The target is a glutaredoxin domain-containing protein from Stentor coeruleus.

Target sequence: MGICSHNKNQTLNPEVDDTNEKYDLSYDLKQGILVIFANSRCGKSEKACELLRSVNVMAKVIDINSSTSSSALKRALKEASGSSQSPYIFIAGKYYGGLNEVSTGVKDHSIQKLVNSKLESIGAKLT

Starting binder: SEELRKAFKKLFKIFEELLRKVNPGRPRVEPIPPNFNGGSEEELKRQFKYLLSLIEELIEELESQ

Backbone model:
């Protein structure tokens, strides 16, 4: 088991290995500015979530291993990101990066700027 | 204002409940609220409008089920 160095069956969902199953990321991404696909047994996922709390926008954290569609979800995330490692952070519907990218973007305020720009855009449309 | 912060907290709880109802069979989702005590009044208003828009989307999704 290679997901964030945890190798315990007691936390694994039953995984359905249907290589033809497709997972639609757009469903998850359309309802949020800040969406994090995370593995709760993963220190990198936990660290990224901690860093992103300083961004001060409502976020959605999605547990990658919490459904029978976990294999299809992982394939979709690999296709969108080029990475097989959690976490996967999406901002305004676009893949942003993993922990390293988040750490940099929080420190230099790049993430805060992206999030605030989108918040202002949403506010303008509703008023 | 204190009334807007209280309303935000209540509305966020409603969002949590709706989110659980919309997503049967999908991966578990944990919403993380913003800092209710931080930021300017204008930032809080923007976050409130954002939350309302998300709740509206969830209600529309529930109605389509």
């Amino acid at each position: 088991m290679g997901i964030c160095s945890h190798n315990k069956n007691q936390t694994l969902n039953p995984e359905v290995d249907d290589t033809n199953e497709k997972y639609d990321l757009s469903y998850d991404l359309k309802q949020g500015i800040l969406v994090i696909f995370a593995n709760s047994r993963c220190g990198k996922s936990e660290k990224a979530c901690e860093l992103l709390r300083s961004v001060n926008v409502m976020a959605k954290v999605i547990d990658i291993n919490s459904s029978t569609s976990s294999s299809a979800l992982k394939r979709a995330l690999k296709e969108a990101s080029g990475s097989s490692q959690s976490p996967y952070i999406f901002i305004a519907g676009k893949y942003y990066g993993g922990l390293n990218e988040v750490s940099t973007g929080v420190k230099d305020h790049s993430i805060q700027k992206l999030v605030n720009s989108k918040l202002e855009s949403i506010g303008a449309k509703l008023t | 204002s204190e009334e807007l912060r209280k309303a935000f907290k209540k509305l966020f709880k409603i969002f949590e409940e709706l989110l659980r109802k919309v997503n049967p069979g999908r991966p578990r989702v944990e919403p993380i609220p913003p800092n209710f005590n931080g930021g300017s009044e204008e930032e809080l208003k923007r976050q409130f409008k954002y939350l309302l828009s998300l709740i509206e989307e969830l209600i529309e999704e529930l109605e389509s089920q």

All structures and binding effects described here are computed predictions, and none has been measured.

What happens when the starting binder, the first incumbent or best design so far, receives R26M/R46K/K49R?

Result: Predicted affinity decreases sharply, and the mutant has no reliable docked position. In the incumbent, loop residue Arg26 hydrogen-bonds to target Tyr23, lies against Tyr27 and forms a salt bridge with Asp28. Methionine cannot supply that charge, making it a likelier culprit than the two conservative swaps in helix 2.

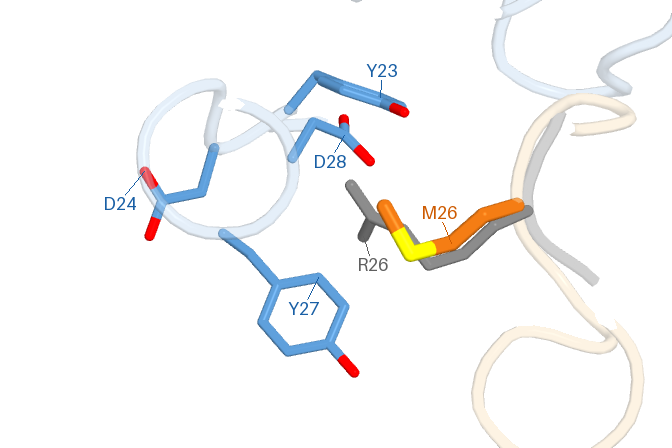
R26M is shown with target Tyr23, Asp24, Tyr27 and Asp28, with the old side chain gray, the new one orange and target residues blue. The close-ups each come from a single predicted structure, whose polar contacts are dashed; the discussion ignores those that don't recur across predictions.

How does F15Y/R46K/K49I, spread over both helices, compare?

Result: The modelled interaction gets stronger, and this mutant becomes the incumbent. Lys46 adds a salt bridge to target Glu120, which arginine only rested against. Ile49 meets target Leu126 with a fully nonpolar side chain, and Tyr15 keeps phenylalanine's contact with target Met58. Either helix 2 edit could plausibly help, but neither is isolated.

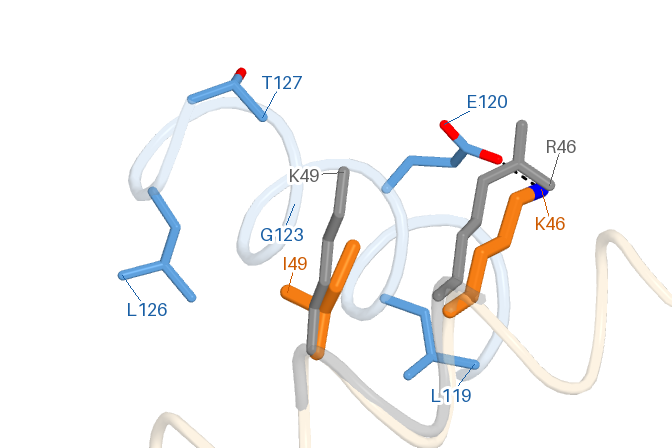
R46K and K49I are shown with target Leu119, Glu120, Gly123 and Leu126.

What does P27W/P34N/E56I, which replaces two loop prolines, do?

Result: Computed binding drops steeply. Pro27 nestles against target Tyr23, Ile62 and Ser67, whereas tryptophan lies on Lys60 and Ile62, and neighbouring Arg26 loses its hydrogen bond and salt bridge. Asn34 gives up proline's packing on target Asn56, Val57 and Met58. Binder position 56 makes no lasting contact either way, so the lost prolines probably matter more.

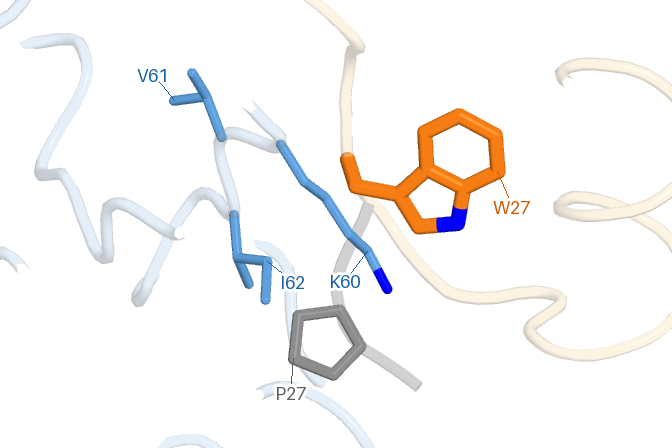
P27W is shown with target Lys60, Val61 and Ile62, with the old binder laid onto the new pose.

Is I32K/Y50M/E57A an improvement?

Result: No, predicted affinity falls a long way, and no dependable pose emerges. The incumbent's Ile32 sits in a strand paired with target Ala59, while Tyr50, in helix 2, covers target Gly32, Ile33, Val57, Met58, Leu119 and Ile122. Putting a charge at the first site and removing the ring from the second could each disrupt nonpolar packing. Glu57 only grazes the target.

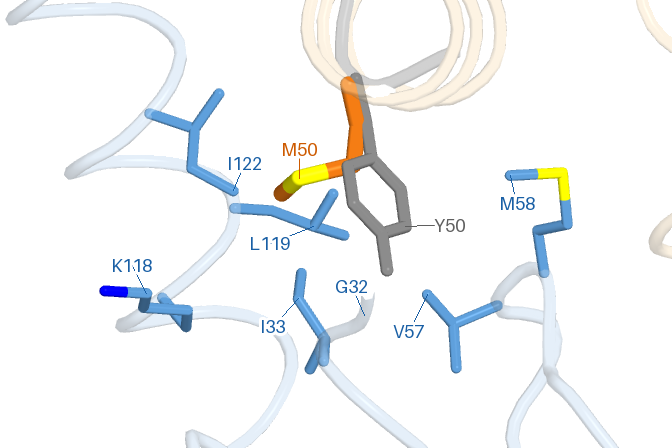
Y50M is shown with target Ile33, Val57, Met58, Leu119 and Ile122, with the mutant laid onto the earlier design's pose.

What about E30T alone, in the binder's strand?

Result: Computed binding is essentially unchanged, so the incumbent stays. Threonine keeps glutamate's hydrogen bond to target Val61. That bond joins two backbones, which probably explains why the side chain can change.

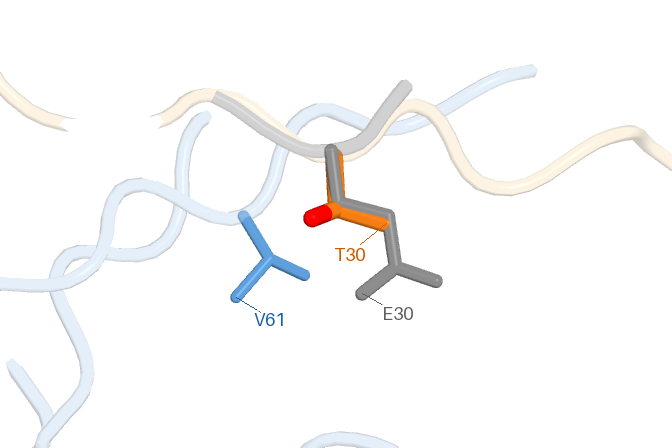
E30T is shown with target Val61.

How does R28Y/E30D/E57R fare?

Result: The modelled interaction gets much weaker. Tyr28 loses the backbone hydrogen bonds that arginine makes to target Asp63 and Ser66, and Asp30 loses the one to Val61. Aspartate is a poor strand former and may contribute to this unpairing. A new bond from Arg57 to the backbone of target Lys30 does not compensate.

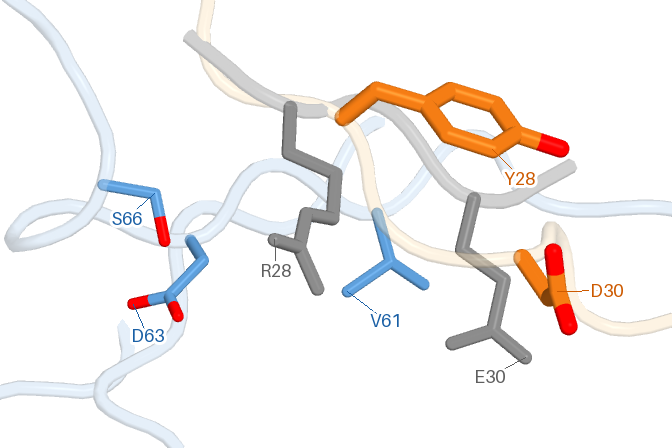
R28Y and E30D are shown with target Val61, Asp63 and Ser66.

What follows from Y50F, which removes a single hydroxyl?

Result: Predicted affinity holds about level, and the edit is not kept. The hydrogen bond to the backbone of target Ile33 goes, as does packing on Val57 and Leu119, but the ring still covers Gly32, Ile33, Met58 and Ile122. The hydroxyl therefore seems dispensable.

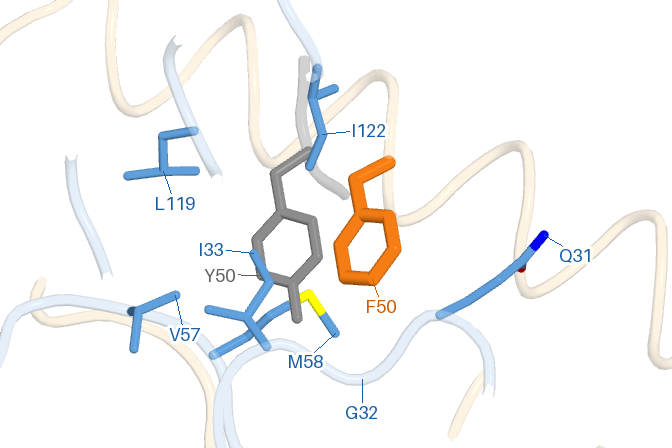
Y50F is shown with target Gly32, Ile33, Val57, Met58, Leu119 and Ile122.

Where does V22A/G39L/Q47N leave the design?

Result: Computed binding goes up, and all three edits are carried forward. Leu39 gives the loop a side chain to lay against target Asn56, which binder Glu43 now also engages as Pro34 and Asn35 let go. The shorter Asn47 retains glutamine's hydrogen bonds to the target backbone at Asn56 and Met58. In helix 1, Ala22 gains a backbone bond to target Tyr27. The credit cannot be divided.

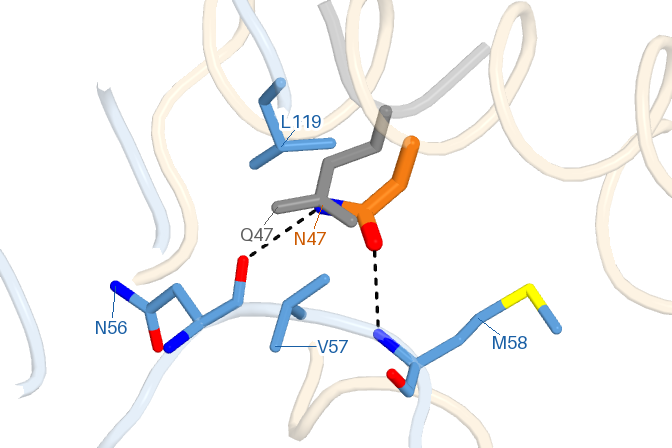
Q47N is shown with target Asn56, Val57, Met58 and Leu119.

What is the effect of F12I/R26M/L39I?

Result: Predicted affinity decreases greatly. Ile12 still touches target Met58, and Ile39 still touches Asn56. Met26 lies on target Tyr23 and Tyr27 but lacks arginine's hydrogen bond and its salt bridge to Asp28. Both mutants containing R26M fare badly, suggesting that packing cannot replace these polar links, though neither tests the edit alone.

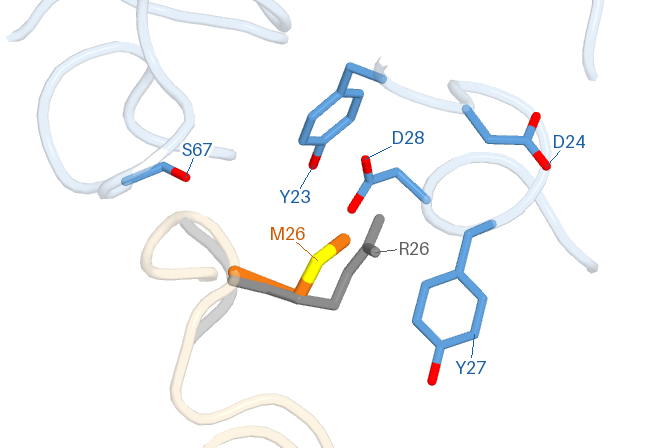
R26M is shown with target Tyr23, Asp24, Tyr27 and Asp28.

Does the charge reversal E56R in helix 2 matter?

Result: The modelled interaction stays much the same, and the incumbent stands. Glutamate has no persistent partner, and arginine merely brushes target Leu126, so this position appears to lie outside the working interface.

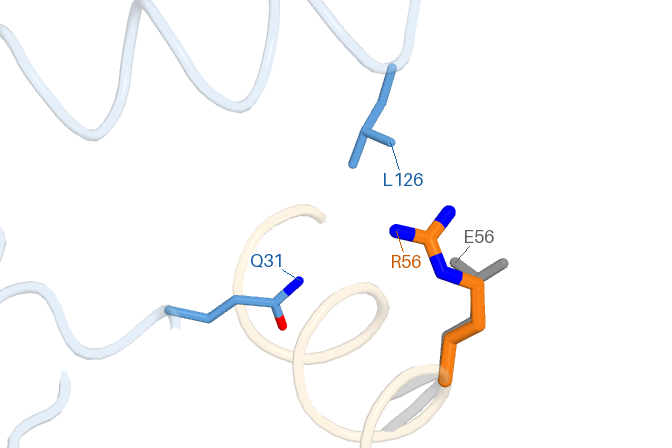
E56R is shown with target Gln31 and Leu126.

What comes of R28E/Y50E/L54F?

Result: Computed binding goes down heavily. Glu28 keeps its backbone bonds but puts a negative charge beside target Asp63, where arginine forms a salt bridge. Glu50 brings another charge onto target Ile33, Met58, Leu119 and Ile122, probably at a cost in shed water. Phe54 loses leucine's contact with target Met58. Any of these could contribute.

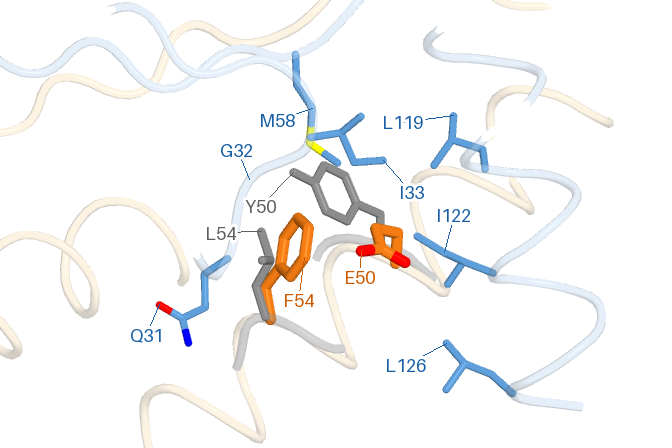
Y50E and L54F are shown with target Gln31, Gly32, Ile33, Met58, Leu119 and Ile122.

How does the binder respond to E30K/E43A/E57P?

Result: Predicted affinity hardly moves, and the edits are set aside. Lys30 preserves the backbone bond to target Val61 despite the reversed charge. Ala43 gives up a hydrogen bond to target Asn56, and Pro57 gives up one to Gln31, so those links seem to contribute little.

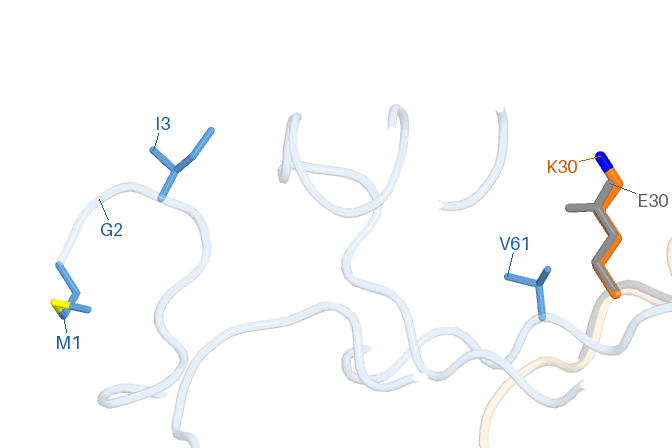
E30K is shown with target Met1, Gly2, Ile3 and Val61.

What does R28G/P31L/I49H change?

Result: The modelled interaction becomes far weaker. Gly28 retains the backbone bonds to target Asp63 and Ser66 but loses the salt bridge and side-chain packing, and it may loosen the loop. Leu31 gains contact with target Lys60, while the more polar His49 still meets Leu126. Every replacement of Arg28 has accompanied a large predicted loss, always alongside other edits.

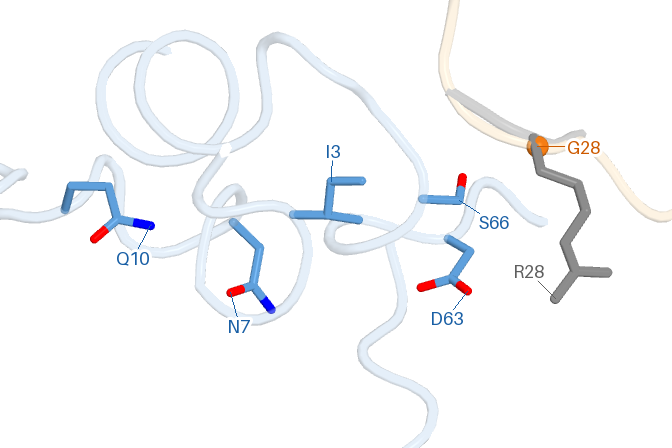
R28G is shown with target Ile3, Asn7, Gln10, Asp63 and Ser66.

What does P31A do on its own in the strand?

Result: Computed binding shows no real shift, so proline stays. Both residues only skim the target near Ala59. The salt bridge from binder Arg28 to target Asp63 also disappears, which suggests that this bridge alone does not explain arginine's apparent value.

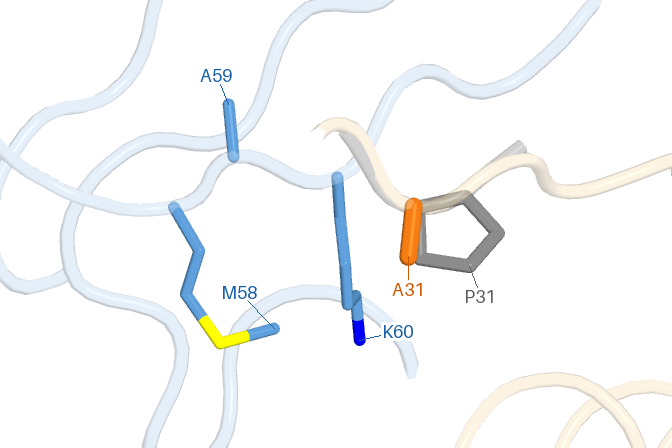
P31A is shown with target Met58, Ala59 and Lys60.

How does A22T/P27F/I32F measure up?

Result: Predicted affinity decreases substantially. Phe27 extends proline's contacts to target Ile64, Ser69 and Ser70, and Phe32 reaches target Ile3 and Arg53. However, Thr22 lacks the backbone bond to target Tyr27, and binder Tyr15 and Leu54 both leave Met58. The bulky rings may gain their contacts by pushing the helices out of place.

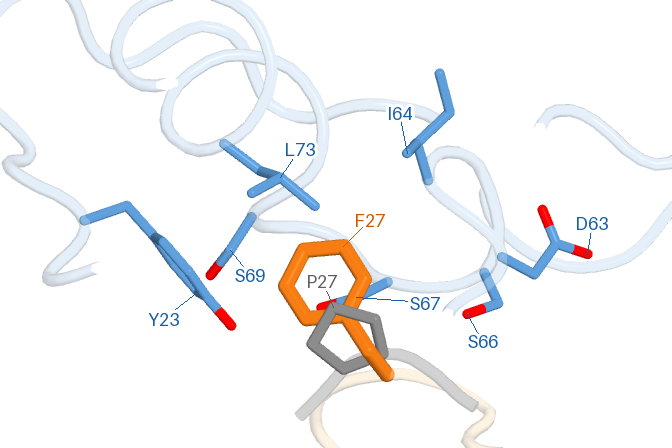
P27F is shown with target Tyr23, Ile64, Ser67, Ser69 and Leu73.

What is the outcome of P24A, in the loop after helix 1?

Result: The modelled interaction gets stronger, and the mutant takes over as incumbent. Neither residue makes a lasting contact with the target, so contacts do not explain the gain. Alanine may let the loop leading to Arg26 settle more comfortably.

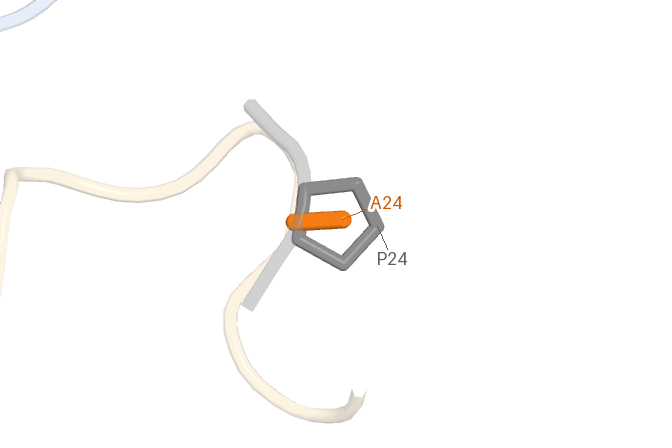
P24A is shown with no target residue close enough to be drawn.

The best design overall carries F15Y/V22A/P24A/G39L/R46K/Q47N/K49I. It has a confidently modelled interface and much higher predicted affinity than the start.

Final binder: SEELRKAFKKLFKIYEELLRKANAGRPRVEPIPPNFNGLSEEELKKNFIYLLSLIEELIEELESQ

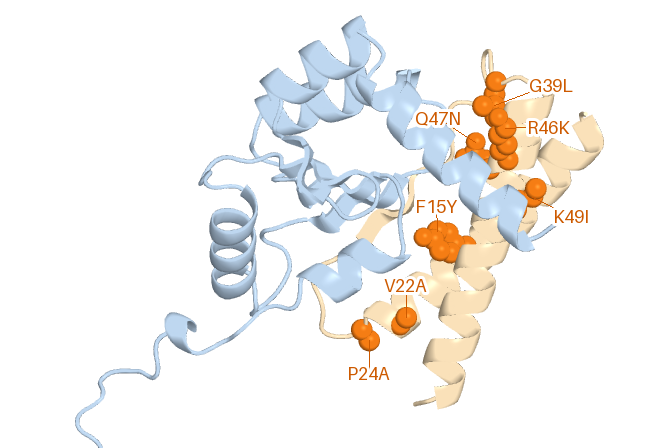
The whole final complex is shown with the target pale blue, the binder pale orange and the side chains that differ from the start as orange spheres.

The predictions favor a binder that pairs its backbone with target Ala59, Val61 and Asp63 through positions 32, 30 and 28. The loop leading into that strand does best with Arg26 against target Tyr23, Tyr27 and Asp28, followed by a compact Pro27 and by Arg28, and the strand does best with an aliphatic Ile32. The target's nonpolar patch around Met58 suits an aromatic ring at binder position 50, with Phe12, Tyr15, Leu51 and Leu54 also on Met58.

Around this core, the favored design places Lys46 by target Glu120, Ile49 on Leu126, and Leu39 and Asn47 at Asn56, all introduced in combinations. Alanine at binder position 24 is the only individually demonstrated predicted gain. Positions 31, 43, 56 and 57 tolerate some change, and position 30 accepts threonine or lysine. Judging from mutants with several edits, the predictions disfavor replacing Arg26 or Arg28, putting bulky rings at 27 or 32, and bringing charge to 32 or 50.